# Tuning an antibody Fv against a Rieske domain

The target is a Rieske 2Fe-2S domain-containing protein from Myxococcota: MTWHAVAKVGDVKRGDVLAVAVAGTDIVVGLDGDRYFATQRKCVHRGGDLVEGIISRGHIICPQHGWRFSTETGKTPEPSELCLVTYAVRVVEERIEVELKEGSECPPSA

The starting Fv: VH: QVQLVQSGAEVKKPGASVKVSCKASGYTDLRFEINWVRQAPGQGLEWMGWIFVLKGETNYAQKVQGRVTMTADTSTSTAYMDLRSLRSDDTAVYYCARFVFQGGYLIMDVWGQGTTVTVSS VL: DIVMTQTPLSLSVTPGQPASISCKSSQSLLYNKGNTFFYWYLQKPGQPPQLLIYKVSTRFSGVPDRFSGSGSGTDFTLKISRVEAEDVGIYYCMQAIGWTSTFGQGTKVEIK

Folding the sequences together gives this model.
């Protein structure tokens, strides 16, 4: 169980998506309302870059084809088994920390 | 192009319910919200809630929470707004409008023609 | 809920003159890269609302270039450089950030 500091609270603004490389893994960290979230950076549908994603209605929307994925679970309402890998996020002393824990319900597409 | 066609005018008594339909035509992609917006006579627009048509997920304005149910039938591309325990101050024109990802952004571009609901004794 | 407050609530404008409508939100709508879910609508007499401006400043298809939007944070402005007779109606701002949406109270624009 390893938590990585990836940003400070002030680095991620409301509706913002920040790209971070953590231990060889490319992720994004975003702020959905008042809740920080983290997902894989590449969209699972066709590889769009989620740093350019739009946060709306509890979802991050890939700019390339408009698929939306839950910021909480990575699941999509599309009729598909695809989902984004999500990572646990916490705030400790103004640091945003992410846990790179393998074995989530939503494995990356290979 | 997509059109939203609403059901006809309704006259109701206090305490009754009304169910307004909003049929989306000319569109095969169900990845949009239907937002319901009402306008009392001489008043501004009041947002009531949305339904995401593909999955049926909803969110309601607090003022109508507990009295409203929004549903969708994906086989007919039709959204419904059911408002219960009607009061005279529910008298309004009820609009549906789609909120859709299009051209790289979310827009509320297509509106239904409106459905007049009159609540009177 | 985010409260949207428009000023003025009514405008009477000589044809060909400019008009300016302010919309102020109760919370910051600041969003990365100007991707704020902020909109302007016109409701002409007897019609449903129609989209004029989205993303703060982007004109919707078919909207004349005399309409312009600006602003950020809590303060937004719609300007009409030269008001025409067809511009008569009620203008609404709207936000769709987060889980809910809200409209301003509306600004009635009339020709005097």
């Amino acid at each position: 169980m390893t938590w990585h500091a990836v940003a400070k609270v002030g680095d991620v603004k409301r509706g913002d998506v920040l790209a971070v490389a953590v231990a060889g893994t490319d992720i994004v960290v975003g702020l959905d309302g008042d809740r920080y979230f983290a997902t894989q950076r590449k969209c699972v549908h066709r590889g769009g870059d989620l740093v350019e994603g739009i946060i709306s209605r509890g979802h991050i929307i890939c700019p390339q084809h408009g698929w939306r994925f839950s910021t909480e679970t990575g699941k999509t309402p599309e009729p598909s088994e695809l989902c984004l890998v999500t990572y646990a996020v916490r705030v400790v002393e103004e640091r945003i920390e992410v846990e790179l824990k393998e074995g989530s319900e939503c494995p990356p597409s290979a | 192009q997509v059109q939203l066609v609403q059901s006809g005018a309704e006259v109701k008594k206090p305490g009754a319910s009304v169910k307004v339909s909003c049929k989306a035509s000319g569109y095969t992609d169900l990845r949009f919200e239907i937002n319901w917006v009402r306008q009392a006579p001489g008043q501004g627009l009041e947002w009531m809630g949305w339904i995401f048509v593909l999955k049926g997920e909803t969110n309601y304005a607090q003022k109508v929470q507990g009295r409203v149910t929004m549903t969708a039938d994906t086989s007919t591309s039709t959204a419904y707004m059911d408002l219960r325990s009607l009061r005279s101050d529910d008298t309004a024109v009820y609009y549906c409008a789609r909120f859709v990802f299009q051209g790289g952004y979310l827009i509320m571009d297509v509106w239904g023609q409106g459905t007049t609901v009159t609540v009177s004794s | 809920d985010i409260v949207m407050t428009q000023t003025p609530l009514s405008l009477s404008v000589t044809p060909g003159q400019p008009a300016s409508i302010s919309c102020k939100s109760s919370q910051s709508l600041l969003y990365n890269k100007g991707n704020t879910f902020f909109y302007w609508y016109l409701q002409k007499p007897g019609q449903p609302p129609q989209l004029l401006i989205y993303k703060v400043s982007t004109r919707f298809s078919g909207v004349p270039d005399r309409f312009s939007g600006s602003g950020s944070g809590t303060d937004f402005t719609l300007k009409i450089s030269r008001v025409e007779a067809e511009d008569v109606g009620i203008y609404y701002c709207m936000q769709a950030i987060g889980w809910t949406s809200t409209f301003g109270q509306g600004t009635k624009v009339e020709i005097k």

The site spans target strands carrying Asp16, Ile54, Ile61 and Arg68, and loops carrying Arg14, Arg57, Pro77 and Glu78. HC and LC mark the binder's heavy and light chains, each numbered sequentially; residues they contact belong to the target.

All structures and outcomes here are computed, and none has been tested experimentally. Each mutant is built on and compared with the baseline, the best design so far.

## Mutant 1

What do HC R31K and LC L30D/Y31H do?

Prediction: They impair binding. CDR-H1 keeps its positive charge, while CDR-L1 becomes more polar. Neither the start nor this mutant docks reliably, so contacts cannot explain the loss.

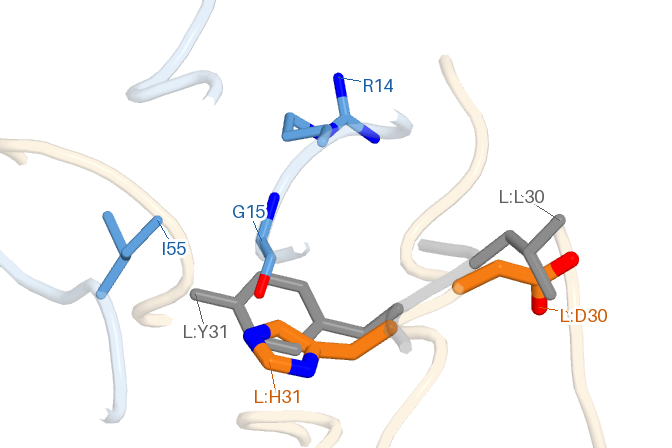
LC L30D/Y31H beside target Arg14, Gly15 and Ile55, with old side chains gray, new ones orange and target residues blue. Dashes in these pictures mark polar contacts in a single prediction; a bond that most other predictions lack is treated as absent in the text.

## Mutant 2

How does LC Y31K/W99Q fare?

Prediction: It is a poorer predicted binder. Aromatic rings in CDR-L1 and CDR-L3 give way to flexible polar side chains, and the Fv's placement remains uncertain.

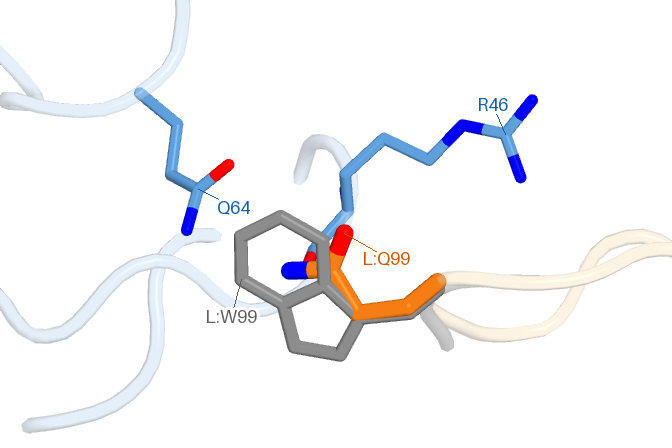
LC W99Q near target Arg46 and Gln64, with the old binder overlaid on the new pose.

## Mutant 3

What follows from HC W50D/F101Q with LC S101E?

Prediction: The mutant is expected to bind more weakly. It sheds rings from CDR-H2 and CDR-H3 and adds negative charge, but without a dependable pose the cause stays open.

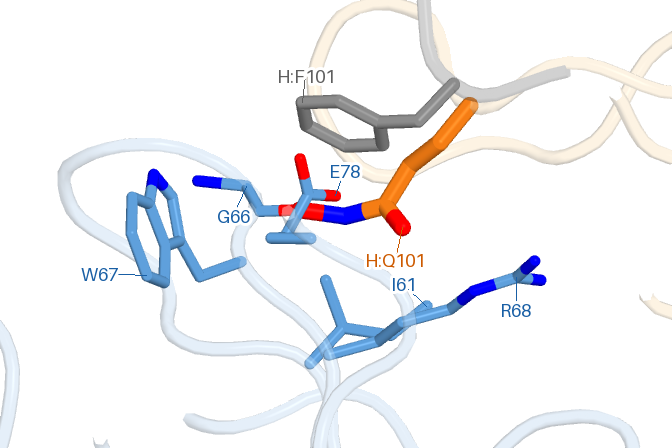
HC F101Q near target Ile61, Trp67 and Arg68, with the old binder overlaid on the new pose.

## Mutant 4

Do HC L106I and LC A96K help or hurt?

Prediction: The pair gives a predicted loss. One substitution shifts a side-chain branch in CDR-H3 and the other adds a long cation to CDR-L3. Docking is still too uncertain to interpret, and the start remains the baseline.

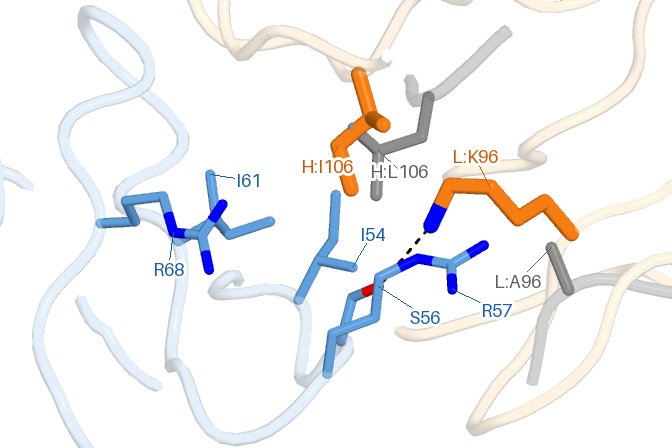
HC L106I and LC A96K near target Ile54, Arg57 and Ile61.

## Mutant 5

What does LC N32G do?

Prediction: It is predicted to improve binding and becomes the baseline. The Fv now docks confidently, with LC Gly32 in CDR-L1 making a backbone-to-backbone hydrogen bond to Arg14. Glycine's small size and conformational freedom probably let the main chains meet.

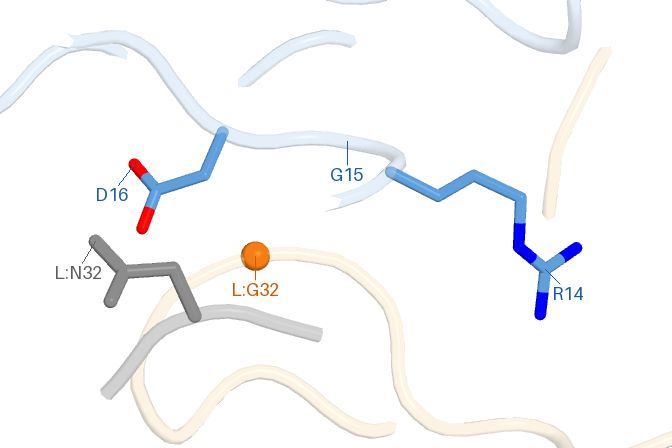
LC N32G beside target Arg14, Gly15 and Asp16.

## Mutant 6

How do HC F101L/L106F and LC G98A compare?

Prediction: They cause a large predicted loss, and reliable docking disappears. In the baseline, HC Phe101 rests against Ile54, Ile61, Pro63 and Gly66, and HC Leu106 against Ile61, while the LC Gly98 backbone hydrogen-bonds to Arg57. The CDR-H3 substitutions stay hydrophobic, so shape may matter here, although the alanine could also be responsible.

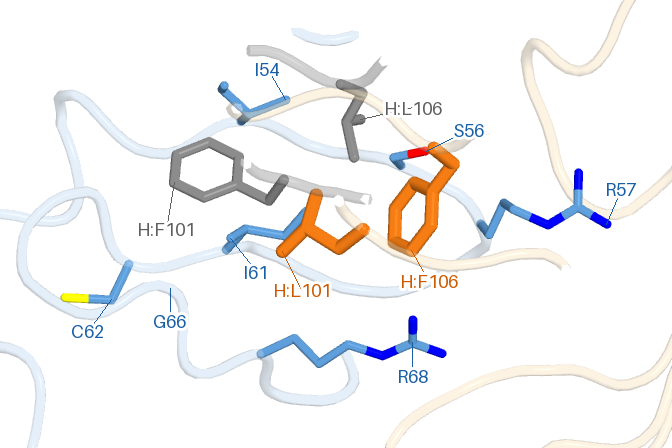
HC F101L/L106F near target Ile54, Ile61 and Gly66.

## Mutant 7

What happens with LC G32N/K33Y/S101Q?

Prediction: This is a far poorer predicted binder, with no trustworthy pose. Previously, LC Gly32 bonded to Arg14, LC Lys33 formed a salt bridge with Asp16, and LC Ser101 hydrogen-bonded to Arg57. Reversing mutant 5 is a likely cause, and tyrosine also cannot supply the lysine's charge.

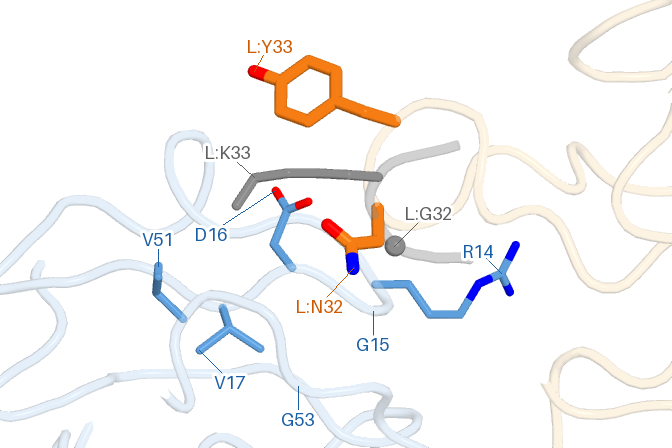
LC G32N/K33Y beside target Arg14, Asp16 and Val51.

## Mutant 8

What is the effect of HC F52Y/F101Y with LC S101Q?

Prediction: The mutant is predicted to bind more tightly, and all three substitutions carry forward. Like the phenylalanines before them, HC Tyr52 in CDR-H2 lies against Arg68 and Pro77, and HC Tyr101 covers Ile54, Ile61, Pro63 and Gly66. LC Gln101 only grazes Arg57, which loses hydrogen bonds from the former serine and the LC Trp99 backbone. Tyrosine preserves the ring packing, but these contacts do not explain the gain.

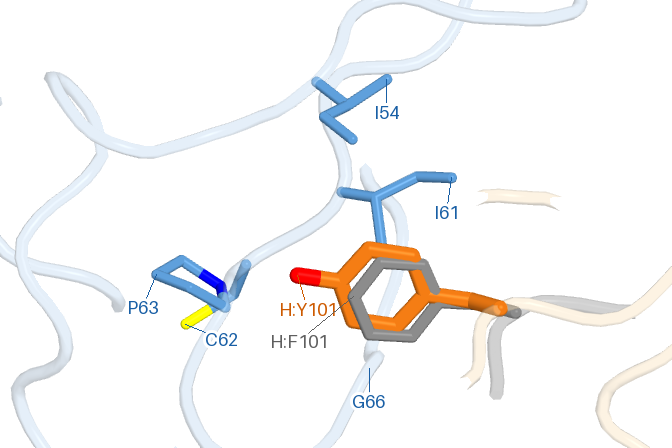
HC F101Y near target Ile54, Ile61, Pro63 and Gly66.

## Mutant 9

Where do HC E33F/G104M and LC Y31Q lead?

Prediction: They greatly impair modelled binding, and the pose becomes unreliable. HC Glu33 in CDR-H1 had a salt bridge with Arg57, which phenylalanine cannot form. LC Tyr31 lay against Arg14, Gly15 and Ile55 and hydrogen-bonded to the Gly33 backbone; glutamine lacks its flat ring. HC Gly104 skimmed Ile54, where methionine might be crowded. Any of these could contribute.

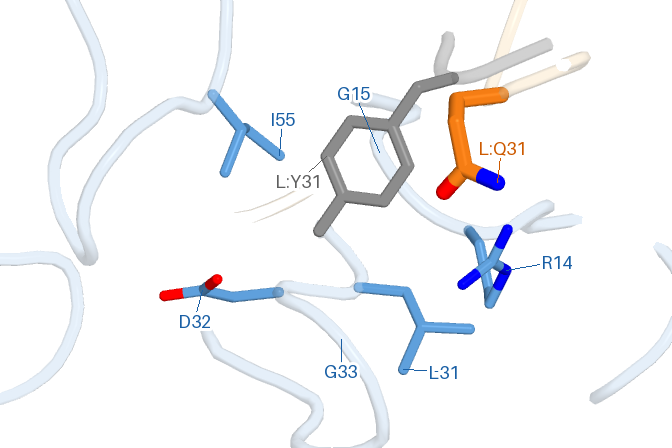
LC Y31Q near target Arg14, Gly33 and Ile55, with the mutant overlaid on the earlier pose.

## Mutant 10

How does LC A96W fare?

Prediction: It is predicted to bind more weakly. Alanine brushed Arg57, and the much larger tryptophan only brushes Ser56 and Arg57. Meanwhile, LC Tyr31 loses its hydrogen bond to Gly33, LC Lys33 its salt bridge with Asp16, and LC Gly98 its bond to the Arg57 backbone. The bulk seems to disturb neighboring loops for little packing in return.

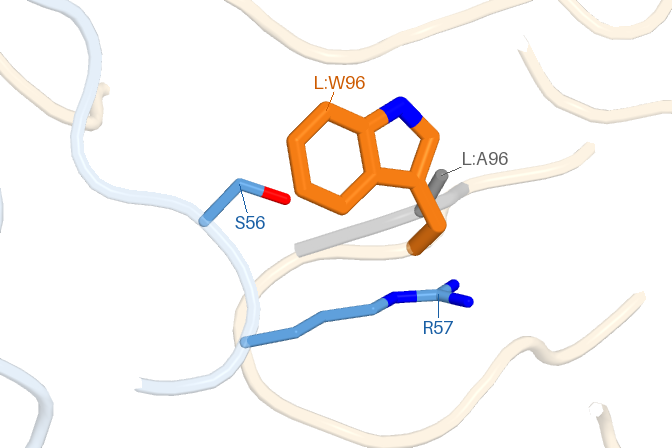
LC A96W beside target Ser56 and Arg57.

## Mutant 11

What do HC R31Y and LC W99Q bring?

Prediction: The result is a large predicted loss. HC Arg31 contacted Trp67 and formed a salt bridge with Glu78, whereas tyrosine merely rests against Glu78. LC Trp99 covered Arg57 and Gly58, but glutamine reaches only Arg57. Lost charge pairing and reduced packing may both count.

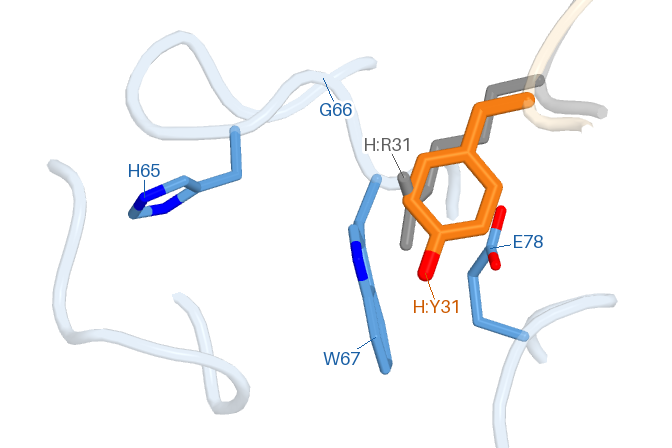
HC R31Y near target Trp67 and Glu78.

## Mutant 12

What if HC F99L accompanies LC W99Q?

Prediction: The mutant is predicted to bind far more weakly. HC Phe99 in CDR-H3 pressed against Arg57, which leucine hardly reaches, and LC Gln99 again misses Gly58. HC Leu106 shifts from Ile61 to Ile54, while LC Tyr31 and LC Gly98 lose their bonds to the target backbone. Aromatic faces suit arginine's flat charged group, so removing both rings plausibly loosens the fit around Arg57.

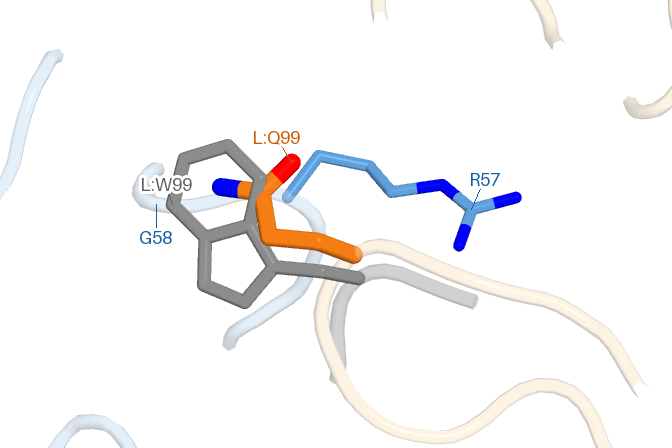
LC W99Q beside target Arg57 and Gly58.

## Mutant 13

How do HC R31V and LC G98D compare?

Prediction: They make a much poorer predicted binder. HC Val31 touches Arg68, Pro77 and Glu78 but gives up the Glu78 salt bridge and the Trp67 contact. LC Asp98 pairs with Arg14 in place of glycine's hydrogen bonds to Arg57. Backbone bonds from LC Ser28 to Arg14 and LC Thr100 to Arg57 also vanish. The new salt bridge apparently cannot offset these losses.

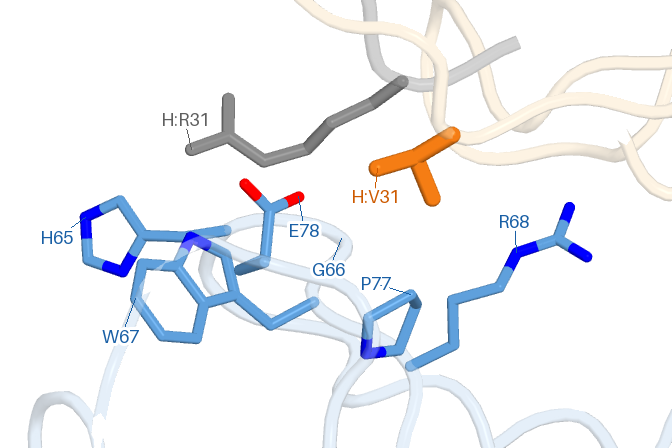
HC R31V near target Trp67, Arg68, Pro77 and Glu78.

## Mutant 14

Do HC F99L and LC S28T/K33R help or hurt?

Prediction: They are predicted to impair binding. LC Thr28 keeps the backbone bond to Arg14. LC Arg33 keeps the Asp16 salt bridge but loses lysine's contact with Val51 and its bond to the Val17 backbone. Arg57 loses its bond from LC Thr100. As in mutant 12, HC Leu99 scarcely meets Arg57 and HC Leu106 moves to Ile54, which suggests a role for the missing ring without isolating it.

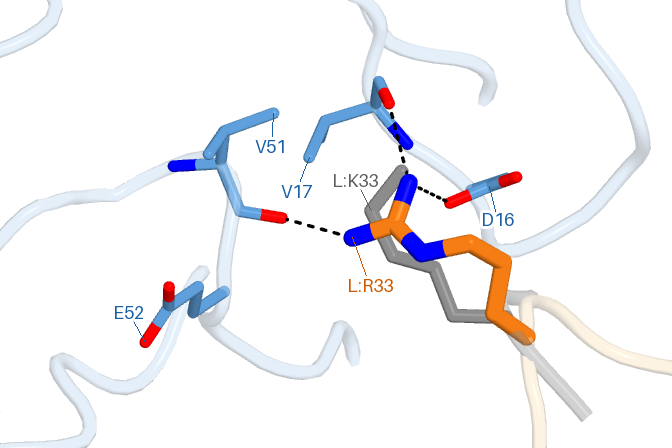
LC K33R near target Asp16, Val17 and Val51.

## Mutant 15

What follows from HC Y105A with LC G98Y?

Prediction: This is a better predicted binder and becomes the baseline. LC Tyr98 gives up glycine's bond to the Arg57 backbone, yet its own backbone still bonds to that residue. It also hydrogen-bonds to Arg14 and lies against Gly33. HC position 105 only skims Ile54, before and after.

Elsewhere, LC Phe37 gains contact with Ser56, LC Tyr31 leaves Ile55, and the bonds from LC Lys33 to Val17 and LC Thr100 to Arg57 disappear. The new tyrosine's reach may outweigh these losses, though neither substitution is tested alone.

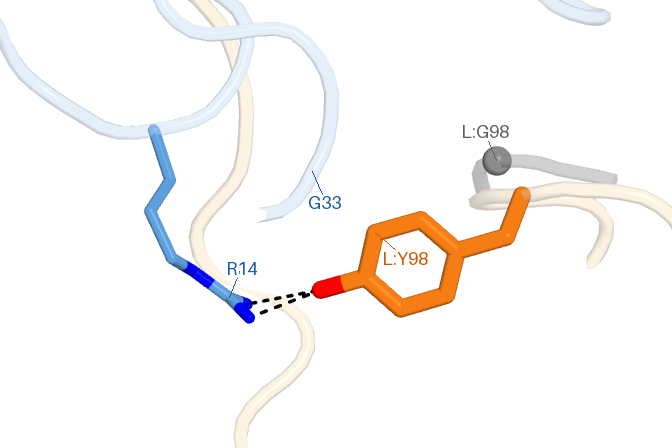
LC G98Y beside target Arg14 and Gly33.

## Mutant 16

What happens with LC Y31D/G32N/I97Y?

Prediction: The predicted loss is large, and docking is no longer confident. The mutant removes LC Tyr31, which met Arg14, Gly15 and Gly33, and LC Gly32, which bonded to Arg14. LC Ile97 had no consistent target contact, so the CDR-L1 substitutions are the likelier cause.

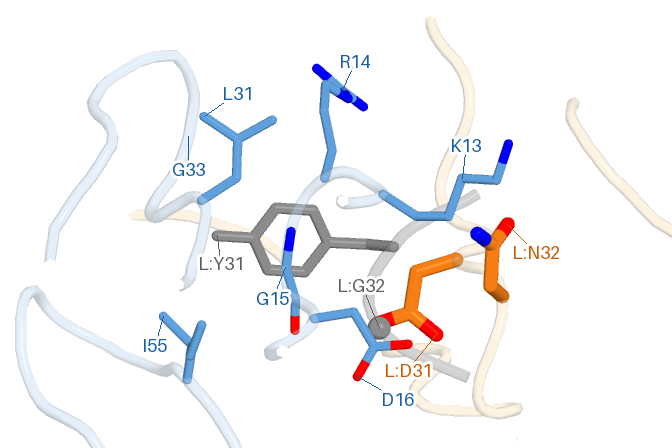
LC Y31D/G32N near target Arg14, Gly15 and Gly33, with the mutant overlaid on the earlier pose.

## The best design

Mutant 15 is the best overall and a far better predicted binder than the start. It carries HC F52Y/F101Y/Y105A and LC N32G/G98Y/S101Q.

Its sequence: VH: QVQLVQSGAEVKKPGASVKVSCKASGYTDLRFEINWVRQAPGQGLEWMGWIYVLKGETNYAQKVQGRVTMTADTSTSTAYMDLRSLRSDDTAVYYCARFVYQGGALIMDVWGQGTTVTVSS VL: DIVMTQTPLSLSVTPGQPASISCKSSQSLLYGKGNTFFYWYLQKPGQPPQLLIYKVSTRFSGVPDRFSGSGSGTDFTLKISRVEAEDVGIYYCMQAIYWTQTFGQGTKVEIK

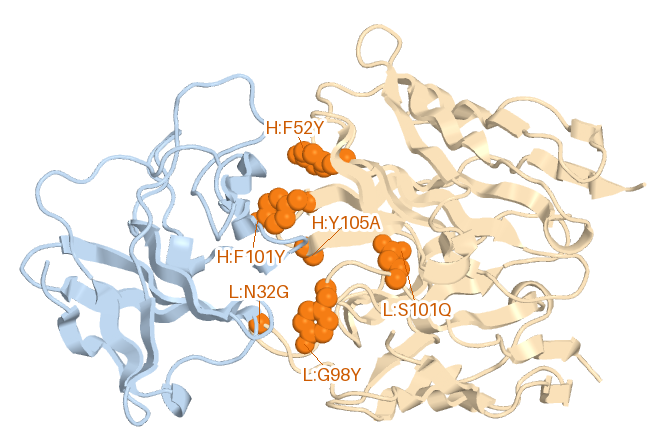
The final complex, with the target pale blue, the binder pale orange and side chains that differ from the start as orange spheres.

## What this target wants

Around target Arg14, the predictions favor glycine at LC 32, the only gain traced to a single substitution, with tyrosines at LC 31 and LC 98 for packing and hydrogen bonds. Around target Arg57, they favor an acid at HC 33 and aromatic rings at HC 50, HC 99 and LC 99.

The favored design also sets HC Arg31 against Glu78 and LC Lys33 against Asp16. HC Tyr101 and HC Leu106 cover the hydrophobic patch at Ile61, while HC Tyr52 meets Arg68 and Pro77. These preferences rest on modelled contacts and combined substitutions, so they are less certain than the glycine.

The predictions argue against asparagine at LC 32 and bulk at LC 96 and, more tentatively, against neutralizing the salt-bridge partners or stripping the rings around Arg57.